User: The target is an antirestriction protein from Photorhabdus: MFSTQSWLEALLKKMFFRRAIRLCPGYQGDFWEGRVLSNGIFYAVPTFQQQYRVFVEDNGFEGIMSAEAFGITVTLFSLYELADFSEQDDDIKAFHALYGYARGHSEAEKILAAID

The starting design is a nanobody: EVQLVESGGGVVQPGGSLRLSCAASGFKFSLAYMYWYRQAAGIERELIASIDFLGDTNYVDSVKGRFTISRDNSENTMYLQMNSLRAEDTGLYYCAKAKGISGPSVLRGDPDRAVWGQGTLVTVSS

Modelled complex:
């Protein structure tokens, strides 16, 4: 039995913050601001630092990203997991849209290597 | 238990055509970055074509204009249409799925970063 939209939003927040902790060695929390682009693309960006050290255990990526690139990276992992879990076409579309945006980002090589 | 099963290989004369299929199971196909590779005897596997989950395709120069990669997300199947086949196209054709979300390590030929099918043999001879 599938739950309401509020249950999905709570799950996304939990997935999101767990991923941020996992990717950023020494993470002590942050304040995250949402970004919504004119075409509806969504991601969040941490605000405490200008750059973040990122380590991805599964593929061995290690690098320094801007706050925006780190935010896009965490959001991509989170939307991928949500789309895989929820079975909702809108969640798949949200992931696809952010991925397309990330491919054109100035730090695309780092972002794509981290989610490799 | 990701599984990839290639089919459609066979023996064909130069100039002929074949259509390969890759049936996928055990994962959400619409979220997968997918690839075709081939391997001739005594040579390392080489990338032929890729297709992302947005439908964007890439081809190596040797097959551009002759091969077309496509996907049908409703059937969990990827295809490779091969036209104007040449003797140098002979080899074992593999489909592959990136283990990660993106696939730069698969594009560089890192076998540990992909899930591979068993391959289907294509022989182009007169």
């Amino acid at each position: 039995m599938f739950s309401t939209q509020s249950w999905l939003e709570a799950l996304l927040k939990k997935m999101f913050f767990r991923r941020a902790i996992r990717l950023c060695p020494g993470y002590q929390g942050d304040f995250w601001e949402g970004r919504v682009l004119s075409n509806g693309i969504f991601y969040a960006v941490p605000t405490f630092q200008q750059q973040y050290r990122v380590f991805v255990e599964d593929n061995g990526f290690e690098g320094i990203m801007s706050a925006e690139a780190f935010g896009i990276t965490v959001t991509l992992f989170s939307l991928y997991e949500l789309a895989d879990f929820s079975e909702q076409d809108d969640d798949i579309k949200a992931f696809h849209a952010l991925y397309g945006y990330a491919r054109g980002h100035s730090e695309a090589e780092k972002i794509l290597a981290a989610i490799d | 238990e990701v599984q990839l099963v290639e089919s459609g290989g066979g023996v064909v004369q130069p100039g002929g055509s074949l259509r390969l299929s890759c049936a996928a199971s055990g994962f959400k196909f619409s979220l997968a970055y997918m690839y075709w590779y081939r391997q001739a005897a005594g040579i390392e596997r080489e990338l032929i074509a890729s297709i992302d989950f947005l439908g964007d395709t890439n081809y190596v120069d040797s097959v551009k204009g002759r091969f077309t990669i496509s996907r049908d997300n409703s059937e969990n199947t990827m295809y490779l249409q091969m036209n104007s086949l040449r003797a140098e196209d002979t080899g074992l054709y593999y489909c592959a799925k990136a283990k990660g979300i993106s696939g730069p390590s698969v594009l560089r030929g890192d076998p540990d970063r992909a899930v591979w099918g068993q391959g289907t043999l294509v022989t182009v001879s007169s």

How does it sit on the target?

Expert: All structures and binding outcomes here are computed predictions, not measurements. Numbering runs sequentially along each chain, without an antibody scheme.

The nanobody covers a mostly helical patch. Its Leu31 in CDR1 and Ile101 in CDR3 lie against a hydrophobic surface that includes target Tyr80 and Phe95. In CDR2, Asp52 and Asp56 form salt bridges with target Arg103, while CDR3 hydrogen-bonds to the target's terminal residues, Ile115 and Asp116.

User: The opening round is P111K, at a CDR3 proline with no lasting target contact. What happens?

Expert: The variant is a better predicted binder, and Lys111 is carried forward. The lysine makes no lasting contact either, so contacts do not explain the gain.

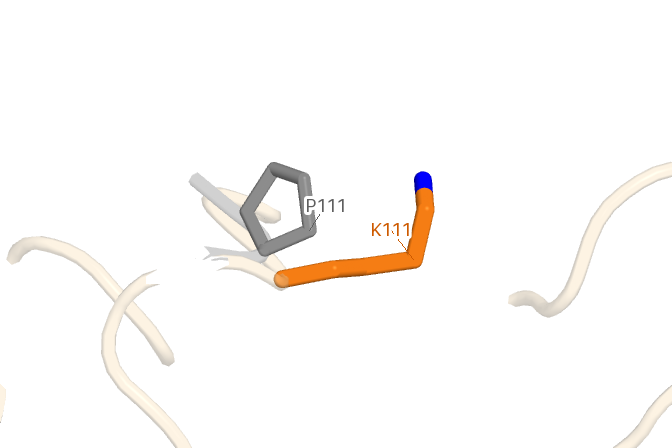
P111K, with the old side chain gray and the new one orange; target residues, blue in close-ups, are too distant to appear here. In every panel, a dashed line is a polar contact in that particular model; only those that persist from model to model count as bonds in the text.

User: Binder Asp56 pairs with target Arg103. What does D56N do?

Expert: Predicted binding is essentially unchanged, so Asp56 stays. Asparagine rests against Arg103 without the salt bridge. That charge pair may be dispensable because binder Asp52 also engages the arginine.

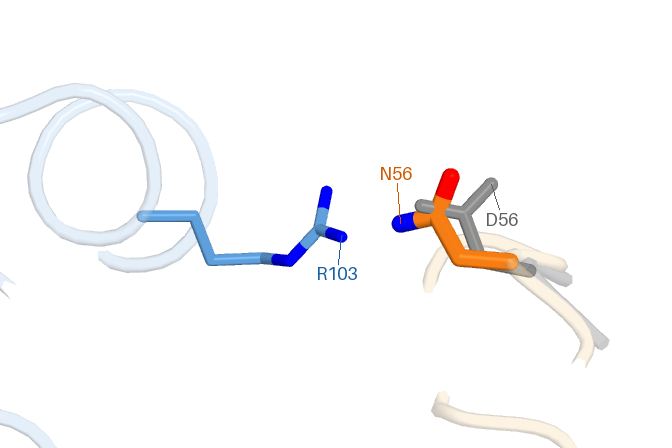
D56N beside target Arg103.

User: In the best design so far, CDR1's Lys28 touches target Asp84 and forms a salt bridge with Glu87. How about K28D?

Expert: That brings a large predicted loss. No reliable pose emerges, but a carboxylate placed beside two acidic target residues would plausibly be repelled.

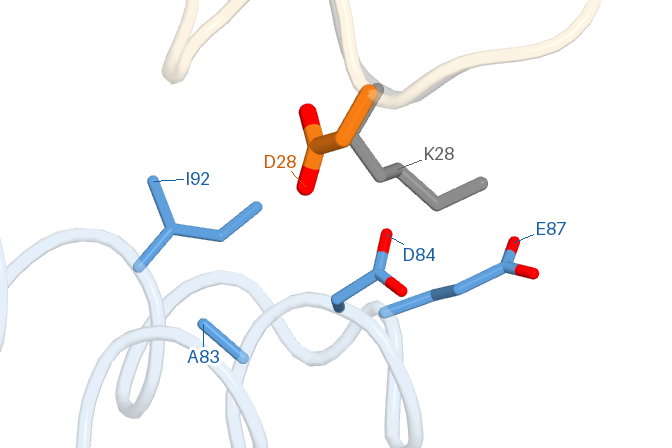
K28D laid onto the earlier design's pose, with target Ala83, Asp84, Glu87 and Ile92.

User: And K28T, replacing the same lysine beside Asp84 and Glu87?

Expert: It comes out about level in predicted binding, and Lys28 remains. Threonine hydrogen-bonds to target Asp84, suggesting that a neutral polar group can stand in for the positive charge at this acidic edge.

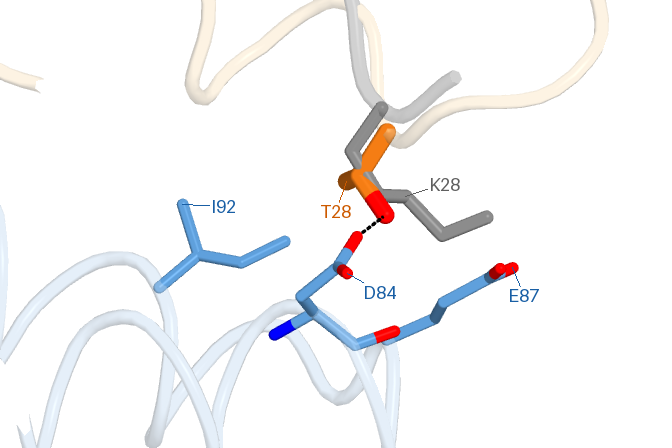
K28T with target Asp84, Glu87 and Ile92.

User: Ser102 in CDR3 touches target Tyr99, Leu112 and Ile115. It hydrogen-bonds to the backbones of Leu112 and Asp116, and its own backbone bonds to that of Ile115. What follows from S102N?

Expert: The result is a much poorer predicted binder. Asparagine keeps several of those interactions but loses the packing against Leu112 and the backbone pairing with Ile115. Its extra bulk probably pushes the loop away from the target's main chain.

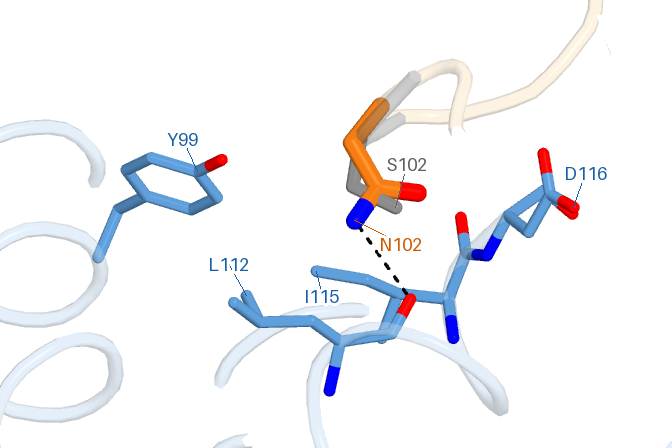
S102N among target Tyr99, Leu112, Ile115 and Asp116.

User: Nearby, binder Pro104 leans on target Asp116. How does P104N fare?

Expert: There is no clear predicted change, so proline is kept. Asn104 makes a backbone hydrogen bond to Asp116. Meanwhile, binder Ser102 shifts its bond from the backbone of Asp116 to the side chain and leaves target Tyr99. These exchanges may roughly cancel.

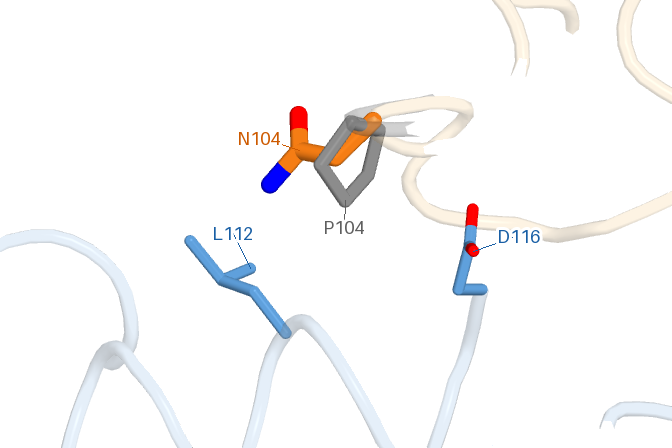
P104N near target Leu112 and Asp116.

User: Ser30 in CDR1 bonds through its backbone to target His96. What about S30F?

Expert: This round gives a predicted loss. Phenylalanine lies against target Glu87 and Ile92, and binder Lys28 gains a salt bridge and a hydrogen bond with target Asp84, but the His96 bond disappears. Accommodating the ring may shift CDR1 at a cost the added contacts cannot repay.

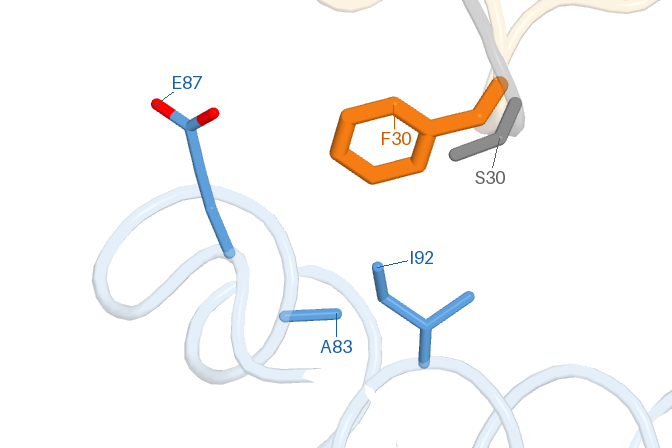
S30F with target Ala83, Glu87 and Ile92.

User: Gly100 in the binder's CDR3 only grazes target Ile115 and Asp116. What comes of G100Y?

Expert: A large predicted loss follows. Tyrosine reaches Asp116, while binder Ser102 loses touch with target Tyr99. Glycine allows tight turns that other residues resist, so the replacement may distort the loop.

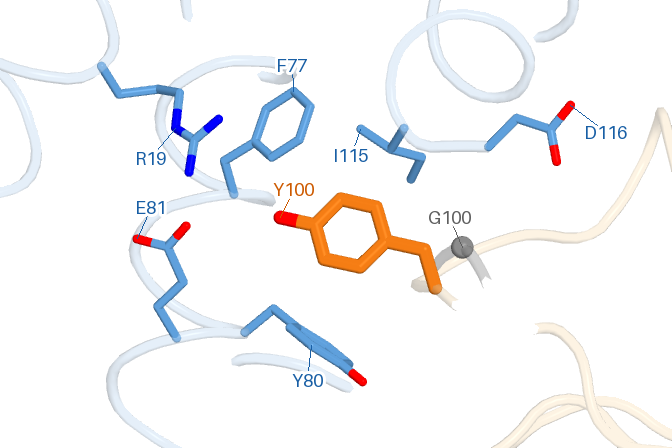
G100Y with target residues including Phe77, Tyr80, Ile115 and Asp116.

User: Back at binder Ser102, which bonds to the backbone of the target's tail, what does S102W do?

Expert: It makes a far poorer predicted binder, with no dependable pose to inspect. Together with the asparagine result, this suggests a space that fits serine's small hydroxyl group and little more.

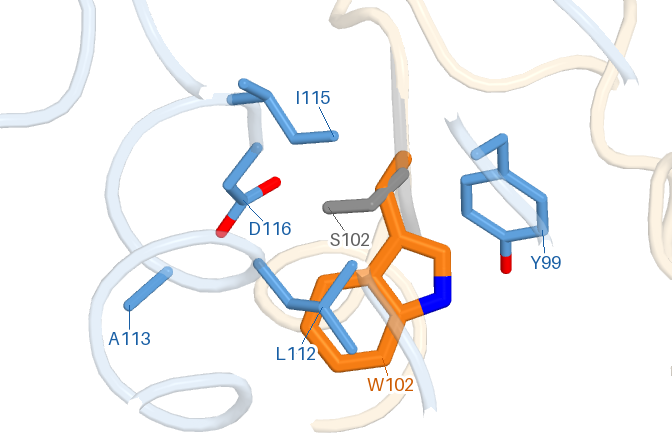
S102W with target Tyr99, Leu112, Ala113, Ile115 and Asp116.

User: Phe53 in CDR2 sits against target Phe95, His96 and Tyr99. How does F53R compare?

Expert: The predicted loss is large. Arginine contacts target Ile92 and His96, and binder Pro104 picks up target Leu112. However, binder Ser30 loses its bond to His96, Leu31 its contact with Phe95, and Asp52 its salt bridge to Arg103. A long, charged side chain seems to fit this aromatic patch badly, disturbing both CDR1 and CDR2.

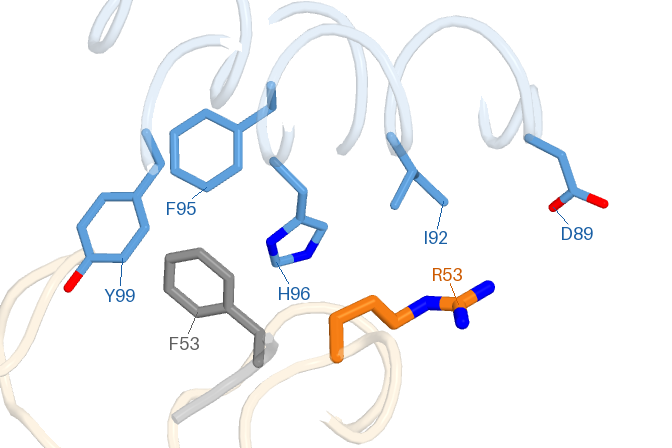
F53R with target Asp89, Ile92, Phe95, His96 and Tyr99.

User: What about G100V, at the binder glycine that skims Ile115 and Asp116?

Expert: It is a much poorer predicted binder and cannot be placed on the target with confidence. Valine branches close to the backbone, which could restrict the shape CDR3 adopts.

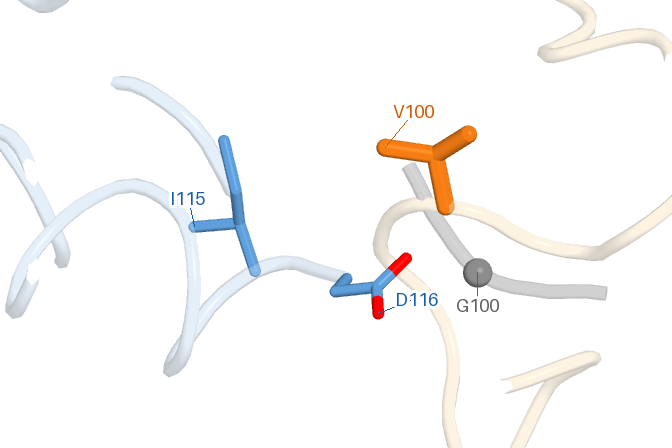
G100V beside target Ile115 and Asp116.

User: And G100R, at that same lightly touching position?

Expert: This too is a large predicted loss. Arginine extends to target Asp58, and binder Asp52 gains contact with target Tyr99. But binder Ser102 loses Tyr99 and its bonds to the backbones of Leu112 and Asp116. With aromatic, branched and charged replacements all disfavored, the loop likely depends on glycine's size or flexibility.

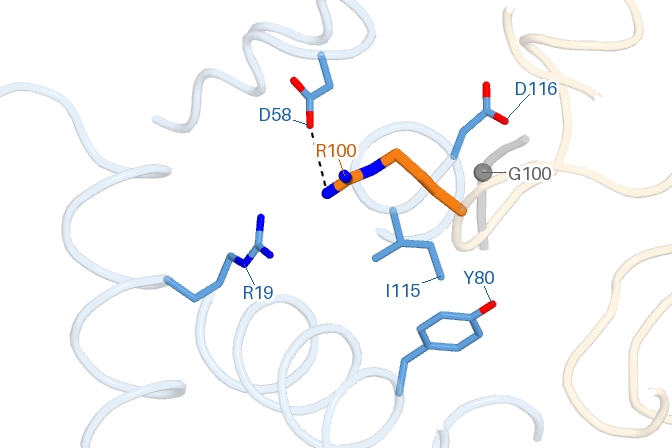
G100R with target Arg19, Asp58, Tyr80, Ile115 and Asp116.

User: F53W changes the binder ring that meets Phe95, His96 and Tyr99. What is the result?

Expert: Tryptophan yields a far poorer predicted binder. It touches His96 and Tyr99 and hydrogen-bonds to His96, but no longer meets Phe95. As with arginine, the trouble may be a side chain too large for the space.

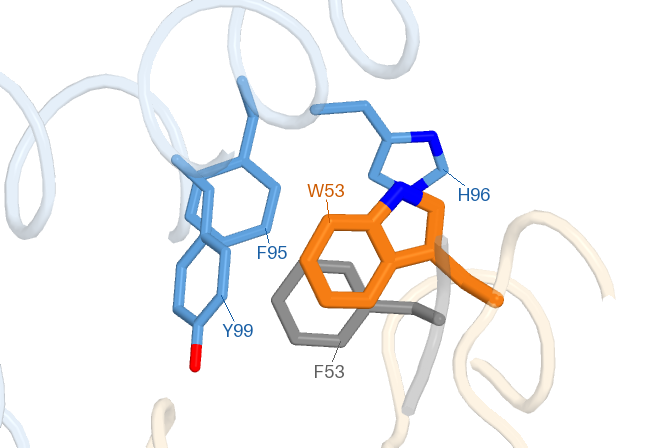
F53W against target Phe95, His96 and Tyr99.

User: Its CDR2 neighbor Leu54 rests on target His96. How does L54D do?

Expert: It leads to a predicted loss, even though aspartate keeps that contact and adds a hydrogen bond to His96. Stripping water from a carboxylate may cost more than the bond returns.

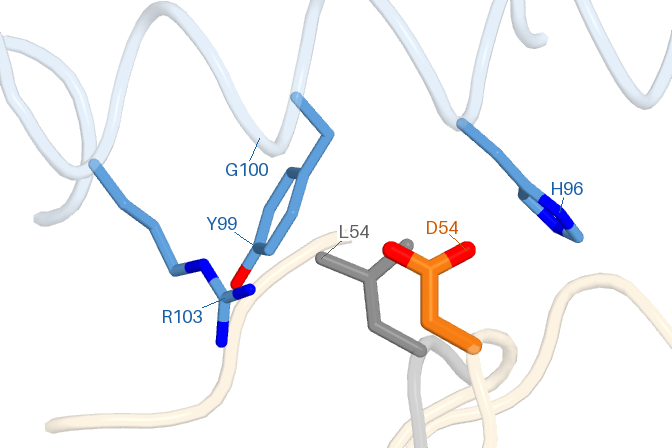
L54D with target His96, Tyr99, Gly100 and Arg103.

User: What happens with S30H, at the binder serine whose backbone bonds to His96?

Expert: The variant is a poorer predicted binder. The backbone bond survives, so the contacts offer no clear explanation. Since phenylalanine is also disfavored, the position may simply prefer a small residue.

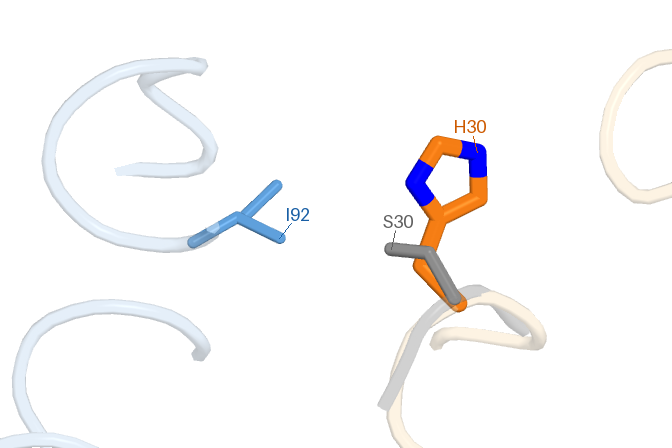
S30H near target Ile92.

User: And F53P, replacing the binder phenylalanine that lies on Phe95, His96 and Tyr99?

Expert: That gives a predicted gain and becomes the best design so far. Proline touches only Tyr99, and binder Ser102 loses its contact with that residue, so the contacts alone do not account for it. A compact ring might ease crowding or steady CDR2, consistent with the losses for the larger arginine and tryptophan.

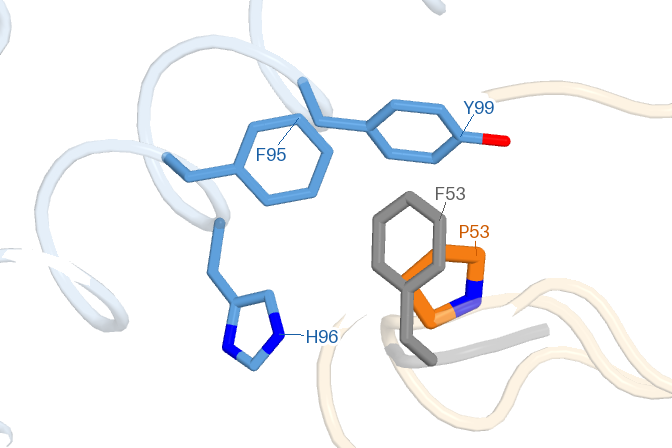
F53P with target Phe95, His96 and Tyr99.

User: Which design is best overall?

Expert: The one carrying F53P/P111K is a far better predicted binder than the start, with a confidently modeled interface. Its sequence is: EVQLVESGGGVVQPGGSLRLSCAASGFKFSLAYMYWYRQAAGIERELIASIDPLGDTNYVDSVKGRFTISRDNSENTMYLQMNSLRAEDTGLYYCAKAKGISGPSVLRGDKDRAVWGQGTLVTVSS

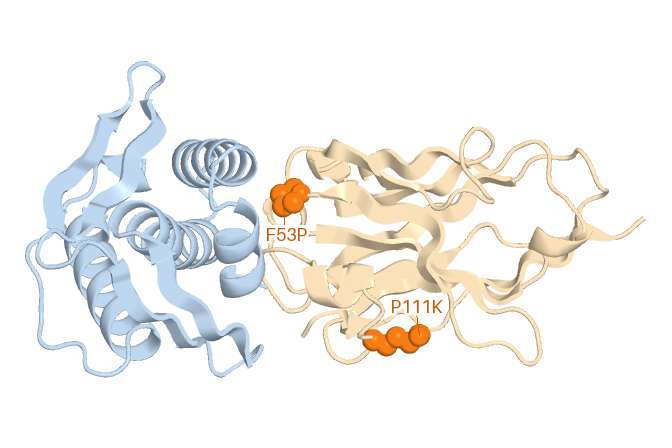
The final complex, with the target pale blue, the binder pale orange, and the changed side chains Pro53 and Lys111 as orange spheres.

User: What does this target want from a binder?

Expert: The predictions favor a hydrophobic center with a closely fitted CDR3. Binder Leu31 and Ile101 cover the surface around target Tyr80 and Phe95, Asp52 pairs with target Arg103, and Ser105 and Arg113 hydrogen-bond to target Asp116, though no round tests these positions. Beside the target's tail, the binder does best with glycine at 100 and a small hydrogen-bonding serine at 102.

Elsewhere on the binder, the predictions favor compact proline at 53, small serine at 30, nonpolar leucine at 54 and, outside the contact surface, lysine at 111. Threonine is tolerated at 28, and asparagine at 56 or 104. They argue against negative charge at 28 or 54 and against larger side chains at 30, 53, 100 or 102, even when those make new contacts.